# Designing a minibinder against an ester cyclase

The target is an ester cyclase from Chloroflexota, or possibly one domain of it: MVRWNPEKSDRRAGPYRRHWPSTSGRSNTVSTEENKAVVRRLMDALNDRVWPTGDLTAADPFISPSYMYHDPANPLTGREGFRRLVDLYRTAFPDTRFTIEDQIAEGDRVLTRMTARGTHTGPLMGIPASGRPIEVSVLSLMRVVGGQVVEEWERFDTAHLLAQIGALPAPGSAPPR

The starting minibinder: MEDMSFEELLEELRKEVEKSDSPEAKKYEKNAKNIFKYGEENKDKFGGFSEEQIEELAKEMVIRIIKQFKN

In silico complex, binder last:
Amino acid sequence: MVRWNPEKSDRRAGPYRRHWPSTSGRSNTVSTEENKAVVRRLMDALNDRVWPTGDLTAADPFISPSYMYHDPANPLTGREGFRRLVDLYRTAFPDTRFTIEDQIAEGDRVLTRMTARGTHTGPLMGIPASGRPIEVSVLSLMRVVGGQVVEEWERFDTAHLLAQIGALPAPGSAPPR
Amino acid sequence: MEDMSFEELLEELRKEVEKSDSPEAKKYEKNAKNIFKYGEENKDKFGGFSEEQIEELAKEMVIRIIKQFKN
């Protein structure tokens, strides 16, 4: 039986050169480290500019005009969509700080595990301020193109957040008296 | 319960709240109503939650509270 020798298949560098790495004057493919850095700079803008000052536009350099926030029932679009989402949580928790706990990246996608910490001193969707602290684990998957976030999928435990501020009973707690 | 309307769930919760006479249960009921009202008041805002999303959140809150009474 004659074994096929892939080294003698002579497209001499053709497939590998065409596939990897793909750079064409202006980078169409950036490293995963560059994509992680974009997300870190976005989070820095949120921590250092957006939340402390209320300047919702400070994140715009990192958000694509075509940004899509994927919610199965209600996707938000554009920079305005991103700002409205941020404004909702900033109104309720104006002292929020985000800490990146871990980042994993492949291709144009960055998964960030972070902790959001703050104090419930403003209204949240009609729930009046409780004064209680919050600490929420958040997973955010972001697609980064051209140094900007173009898509985001985000998950955190909403019921846990509502329980922390006293808006819901904690899971497994005794019935209210 | 998951196939009940929000109004039907609220009525069941109201009965449980009246039976318990619990200030915390009354607070939870008020919070669910506030979220529902928020959805009604903001249904026309671009990039916000739809009225359907807010209703589903409010229903999930009410279901969770009712389950606490039946725990």

Every structure and effect described here comes from computational prediction, and none is measured.

## 1. Phe49Met and Gln53Ala

Problem: The starting design is our template, the design to beat. In its third helix, Phe49 grazes the target's Asp71 and Asn74, while Gln53 hydrogen-bonds to Asp71 and rests on Ala73. What happens with Phe49Met and Gln53Ala?

Solution: The candidate ranks about level, so the template stays. Met49 lies against Asn74, and Ala53 still meets Ala73. The lost hydrogen bond may be dispensable, or offset by new packing.

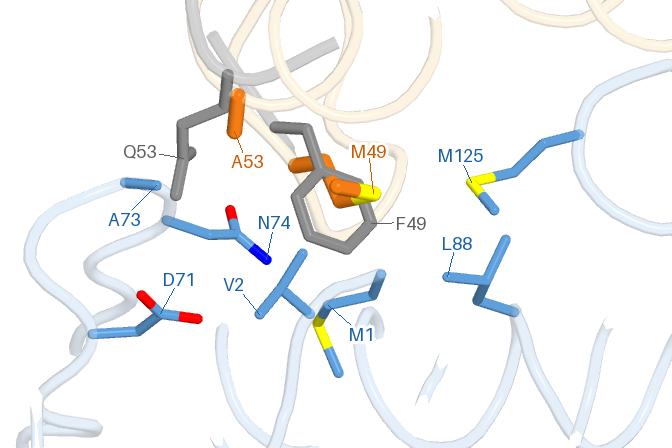
Phe49Met and Gln53Ala near Asp71, Ala73 and Asn74, with old side chains gray, new ones orange and target residues blue. Throughout, dashed lines are the polar contacts of just the one model drawn; the text counts only contacts that most of the models share.

## 2. Tyr28Phe and Met61Val

Problem: The binder's Tyr28, in helix 2, contacts the target's Ala167, Leu168, Pro169 and Pro176. Met61, in helix 3, contacts Leu162 and Leu168. How do Tyr28Phe and Met61Val fare?

Solution: We expect a weaker binder and keep the template. No reliable pose emerges, so any explanation is tentative: the tyrosine hydroxyl may matter, or short, branched valine may lack methionine's reach.

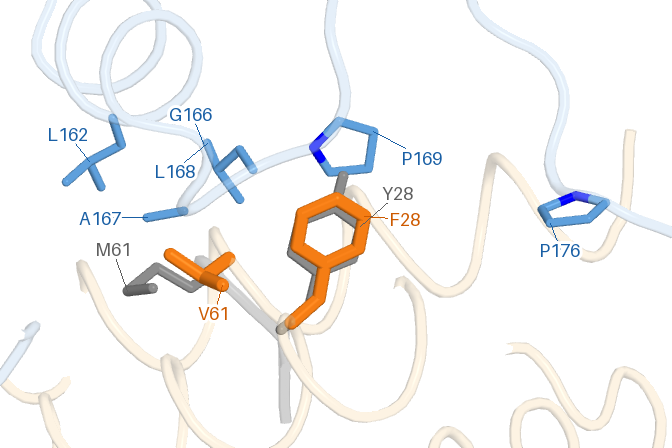
Tyr28Phe and Met61Val near the target's Leu162 and Ala167 to Pro169.

## 3. Asn31Gly and Gln68Asp

Problem: Asn31, in binder helix 2, sits against the target's Ile127 and Ala167. Gln68, in helix 3, touches Pro169 and hydrogen-bonds to Ser173. What follows from Asn31Gly and Gln68Asp?

Solution: This pair is predicted to be very harmful and is dropped. The binder cannot be placed with confidence. Glycine removes a side chain and can loosen a helix, while aspartate is shorter than glutamine and charged, so either could be responsible.

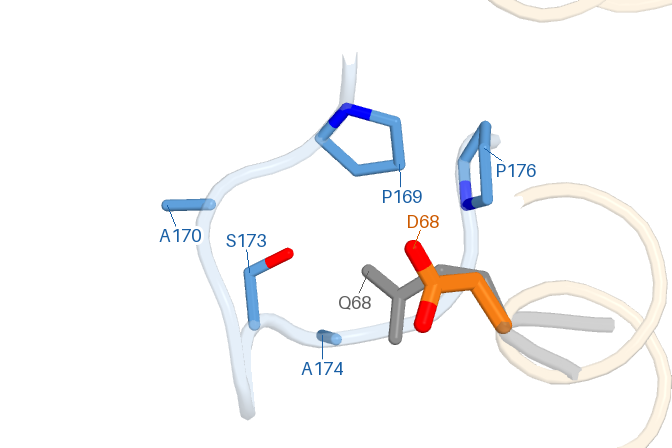
Gln68Asp, overlaid on the template's pose, near the target's Pro169 and Ser173.

## 4. Gln53Lys and Ile54Val

Problem: The template's Gln53 hydrogen-bonds to the target's Asp71, and its neighbor Ile54 brushes Met125. What do Gln53Lys and Ile54Val do?

Solution: The ranking hardly moves, and the template stands. Lys53 forms a salt bridge with Asp71, Val54 has no lasting target contact, and the binder's Lys27 loses its hydrogen bond to Gly166. The charge pair may gain little because water competes for it.

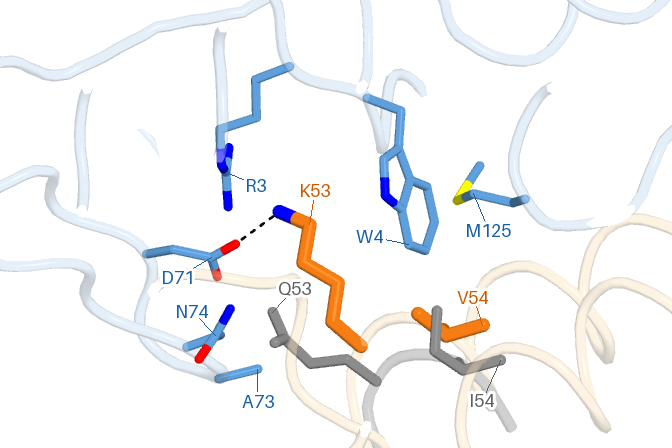
Gln53Lys and Ile54Val near the target's Asp71, Ala73 and Met125.

## 5. Lys27Met and Phe46Gln

Problem: In binder helix 2, Lys27 hydrogen-bonds to the backbone of the target's Gly166, and Phe46 skims Thr77, Glu80 and Arg84. How does the design respond to Lys27Met and Phe46Gln?

Solution: The mutations are predicted to be harmless but bring no gain, so neither is kept. Met27 only grazes Gly166, while the backbone of Gln46 hydrogen-bonds to Arg84. Again, trading polar contacts seems to matter little.

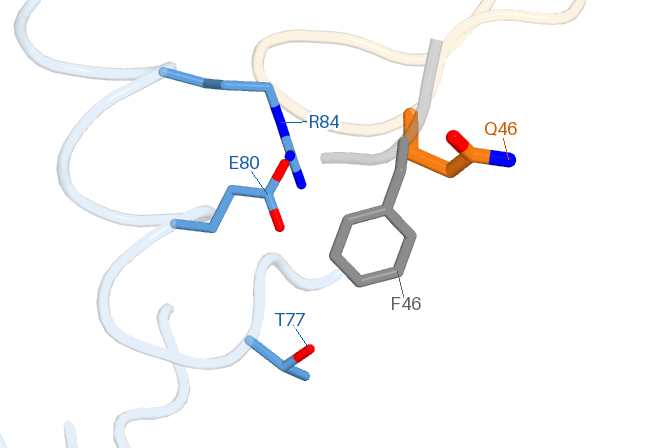
Phe46Gln near the target's Thr77, Glu80 and Arg84.

## 6. Ile35Val and Tyr38Trp

Problem: Along binder helix 2, Ile35 meets the target's Ile127 and Tyr38 meets Met125. What is the effect of Ile35Val and Tyr38Trp?

Solution: The candidate ranks higher and becomes the template. Val35 keeps the Ile127 contact, while Trp38 spreads across Leu88, Met125 and Gly126. The larger ring plausibly buries more of this nonpolar patch, though the mutations are not tested separately.

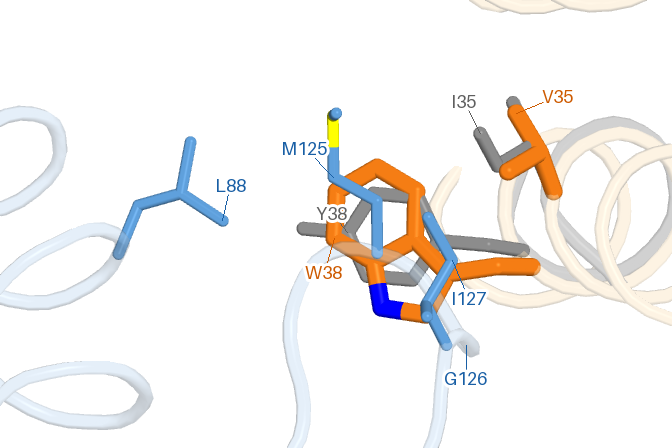
Ile35Val and Tyr38Trp near the target's Leu88 and Met125 to Ile127.

## 7. Tyr28Leu and Met61Ile

Problem: The template's Tyr28 covers the target's Ala167 to Pro169, and Met61 spans Leu162 and Leu168. Where do Tyr28Leu and Met61Ile leave us?

Solution: The candidate ranks lower and is set aside. Leu28 exchanges Pro169 for Pro176, and Ile61 loses Leu162. New hydrogen bonds from the binder's Ser22 to the target's tail do not compensate. As in candidate 2, shape may matter more than hydrophobicity alone.

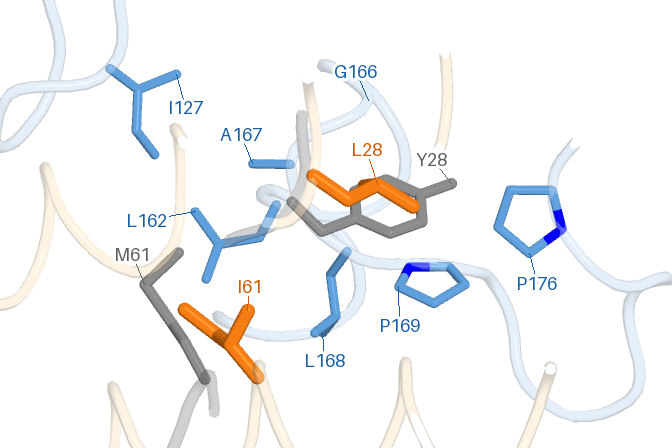
Tyr28Leu and Met61Ile near the target's Leu162, Leu168, Pro169 and Pro176.

## 8. Gln68Tyr and Phe69Tyr

Problem: At the end of binder helix 3, Gln68 touches the target's Pro169 and Phe69 touches Pro176. What comes of Gln68Tyr and Phe69Tyr?

Solution: A much stronger binder is expected, and both mutations enter the template. Tyr68 lies along Pro169, Ser173, Ala174 and Pro175 and hydrogen-bonds to the Ala174 backbone. Tyr69 settles on Pro175. Aromatic faces stack well against proline rings, which probably suits this proline-rich tail.

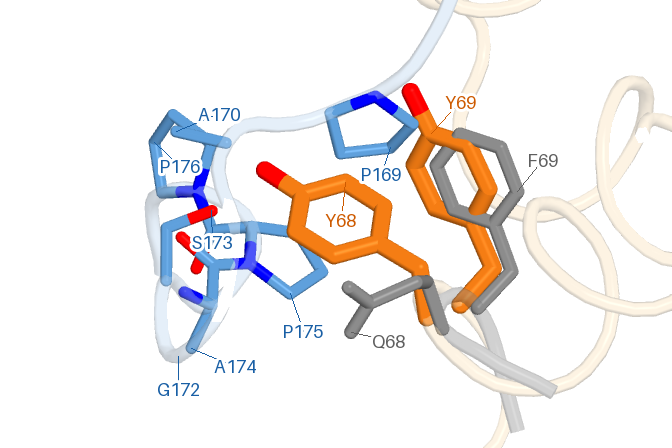
Gln68Tyr and Phe69Tyr near the target's Pro169 and Ser173 to Pro176.

## 9. Asn31Met and Tyr69Asn

Problem: The binder's Asn31 contacts the target's Ile127 and Ala167, and Tyr69 rests on Pro175. How do Asn31Met and Tyr69Asn compare?

Solution: They rank far lower, leaving the template unchanged. Met31 shifts from Ile127 to Pro128, Asn69 scarcely reaches Pro175, and Tyr68 loses its hydrogen bond. Removing the ring may unsettle the hold on the tail, although Met31 could share the blame.

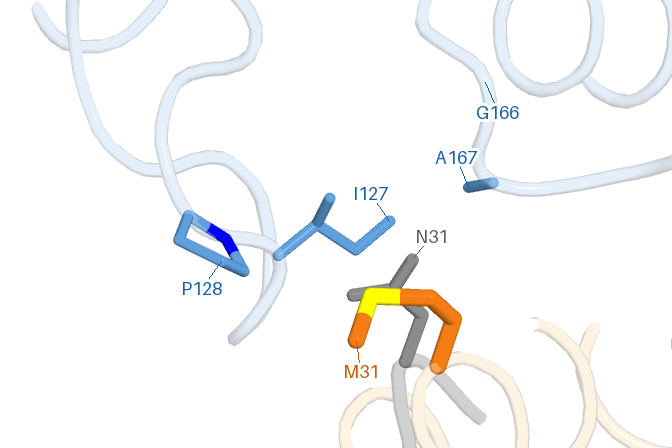
Asn31Met near the target's Ile127, Pro128 and Ala167.

## 10. Trp38Phe and Tyr68Gln

Problem: The template's Trp38 covers the target's Leu88, Met125 and Gly126, while Tyr68 runs along the tail from Pro169 to Pro175. What should we expect of Trp38Phe and Tyr68Gln?

Solution: The prediction is a much weaker binder, which we discard. Phe38 loses Gly126. Gln68 keeps Pro169 and hydrogen-bonds to Ser173, but gives up Ala174 and Pro175. Both sites cover less surface, a likely cause of the drop.

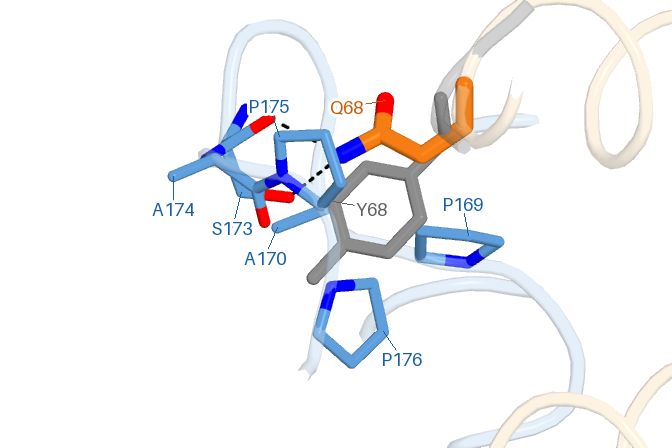
Tyr68Gln near the target's Pro169, Ser173, Ala174 and Pro175.

## 11. Ser50Ile and Tyr68Gln

Problem: Ser50, in binder helix 3, hydrogen-bonds to the target's Asn74, and Tyr68 still lines the tail. What happens when Ser50Ile accompanies Tyr68Gln?

Solution: The combination is predicted to be very harmful, and the template holds. Ile50 makes no consistent target contact. Gln68 touches Pro169 and Pro175 and hydrogen-bonds to Ser173 and Ala174. With candidate 10, this suggests that hydrogen bonds cannot replace the ring, though neither candidate isolates Tyr68Gln.

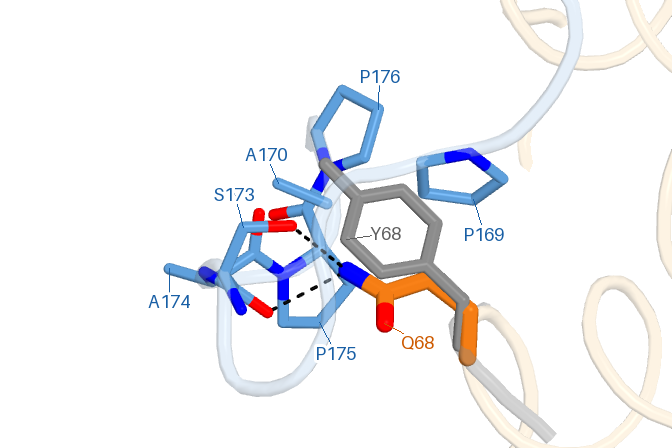
Tyr68Gln near the target's Pro169 and Ser173 to Pro176.

## 12. Tyr28Arg and Asn31His

Problem: The binder's Tyr28 lies over the target's Ala167 to Pro169, with Asn31 a turn away against Ile127 and Ala167. What do Tyr28Arg and Asn31His bring?

Solution: The candidate ranks below the template and is not kept. His31 adds Pro128 to the old contacts, but Arg28 retains only Pro169. A flexible, charged side chain is probably a poor cover for this nonpolar stretch.

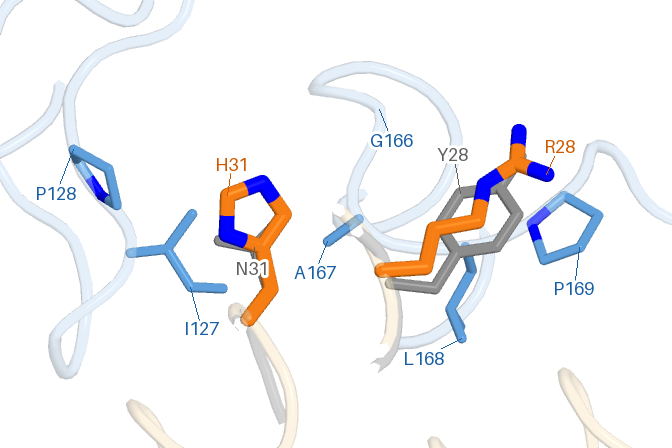
Tyr28Arg and Asn31His near the target's Ile127, Pro128 and Ala167 to Pro169.

## 13. Ser50Phe and Gln53Ala

Problem: The template's Ser50 and Gln53 hydrogen-bond to the target's Asn74 and Asp71, respectively. How does it fare with Ser50Phe and Gln53Ala?

Solution: The pair is predicted to be helpful and gives us a new template. Both hydrogen bonds disappear, with Phe50 lying against Asn74 and Ala53 just brushing Ala73. Since candidate 1 carried Gln53Ala without a gain, Phe50 is the likelier contributor, perhaps because a flat ring fits here where isoleucine found no hold.

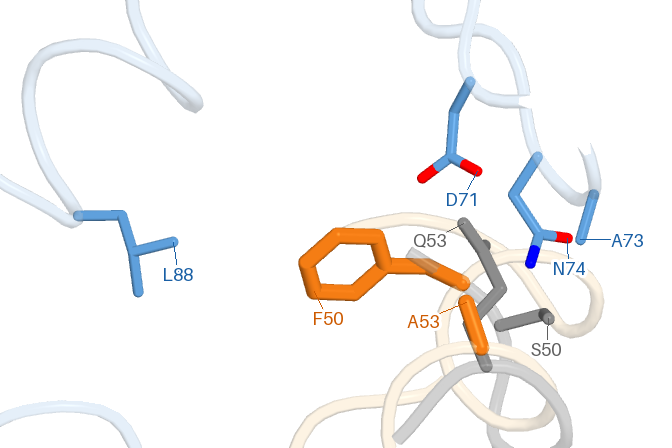
Ser50Phe and Gln53Ala near the target's Asp71, Ala73 and Asn74.

## 14. Glu52Arg and Ala53Met

Problem: In binder helix 3, Glu52 has no regular contact with the target, and Ala53 lightly touches Ala73. What results from Glu52Arg and Ala53Met?

Solution: We expect weaker binding, so the template remains. Arg52 is equally unengaged, and Met53 merely grazes Asp71 and Asn74. Meanwhile Phe50 loses Asn74 and Phe46 loses Leu76. Methionine may crowd the new packing, though the charge reversal could also matter.

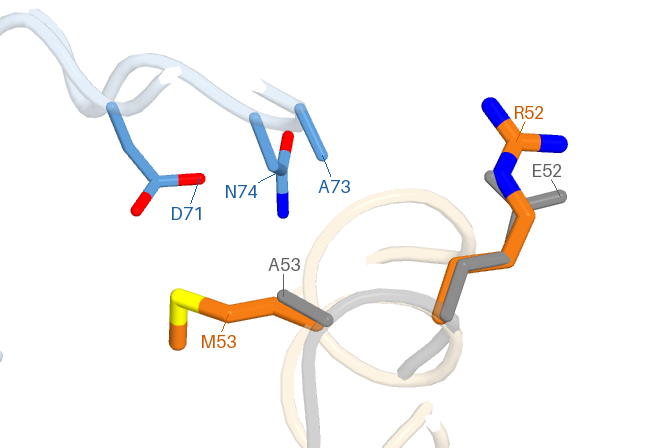
Glu52Arg and Ala53Met near the target's Asp71, Ala73 and Asn74.

## 15. Met61Asp and Tyr68Trp

Problem: The binder's Met61 contacts the target's Leu162 and Leu168, while Tyr68 lines the tail and hydrogen-bonds to Ala174. How do Met61Asp and Tyr68Trp rank?

Solution: They rank far lower and are left out. Trp68 still covers much of the tail, reaching Pro176 and hydrogen-bonding to Ser173. Asp61 loses Leu162 and places a charge against Leu168. That mismatch is the likelier cause, but tryptophan's own effect remains unknown.

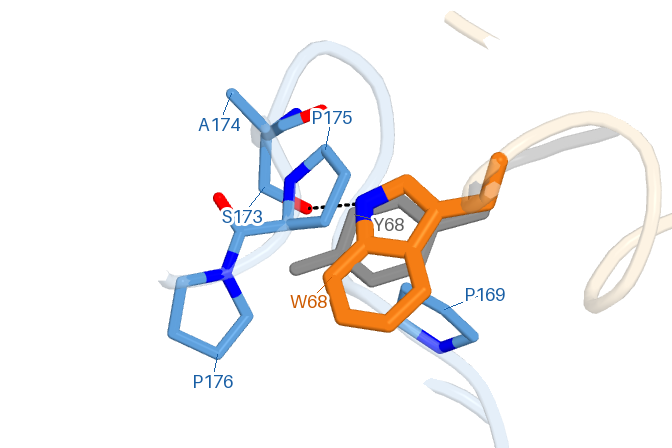
Tyr68Trp near the target's Pro169 and Ser173 to Pro176.

## What this target wants

Candidate 13 is the best overall and ranks far higher than the start. It carries Ile35Val, Tyr38Trp, Ser50Phe, Gln53Ala, Gln68Tyr and Phe69Tyr.

Its sequence: MEDMSFEELLEELRKEVEKSDSPEAKKYEKNAKNVFKWGEENKDKFGGFFEEAIEELAKEMVIRIIKYYKN

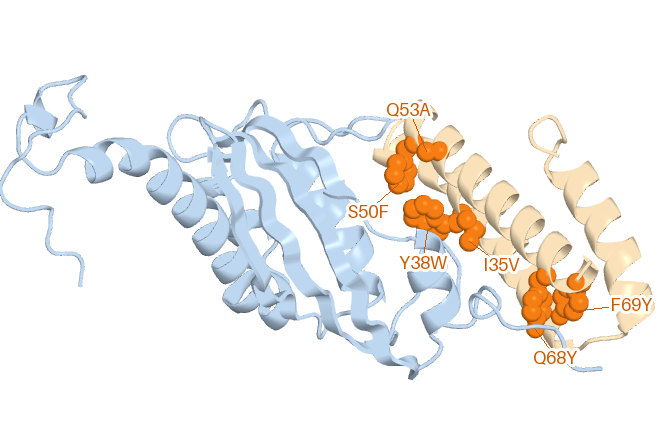
The final complex, with the target pale blue, the binder pale orange and the side chains that differ from the start as orange spheres.

The predictions favor broad aromatic packing, largely against the target's loops. On the binder, that means tyrosines at 68 and 69 for the proline-rich tail, tryptophan at 38 over the target's Leu88, Met125 and Gly126, and phenylalanine at 50 against Asn74, with a small alanine nearby at 53.

They also favor keeping the binder's Tyr28 over Ala167 to Pro169, a long, nonpolar Met61 across Leu162 and Leu168, and a compact Asn31 beside Ile127, where valine suffices at 35. Every candidate that alters position 28, 31 or 61 ranks lower, although mutations always come in pairs, so individual effects remain inferences.

The predictions argue against shrinking the key rings, shortening Met61 or putting charges on the nonpolar patch around the target's Leu168. An added salt bridge or hydrogen bond appears to be no substitute for well-fitted packing.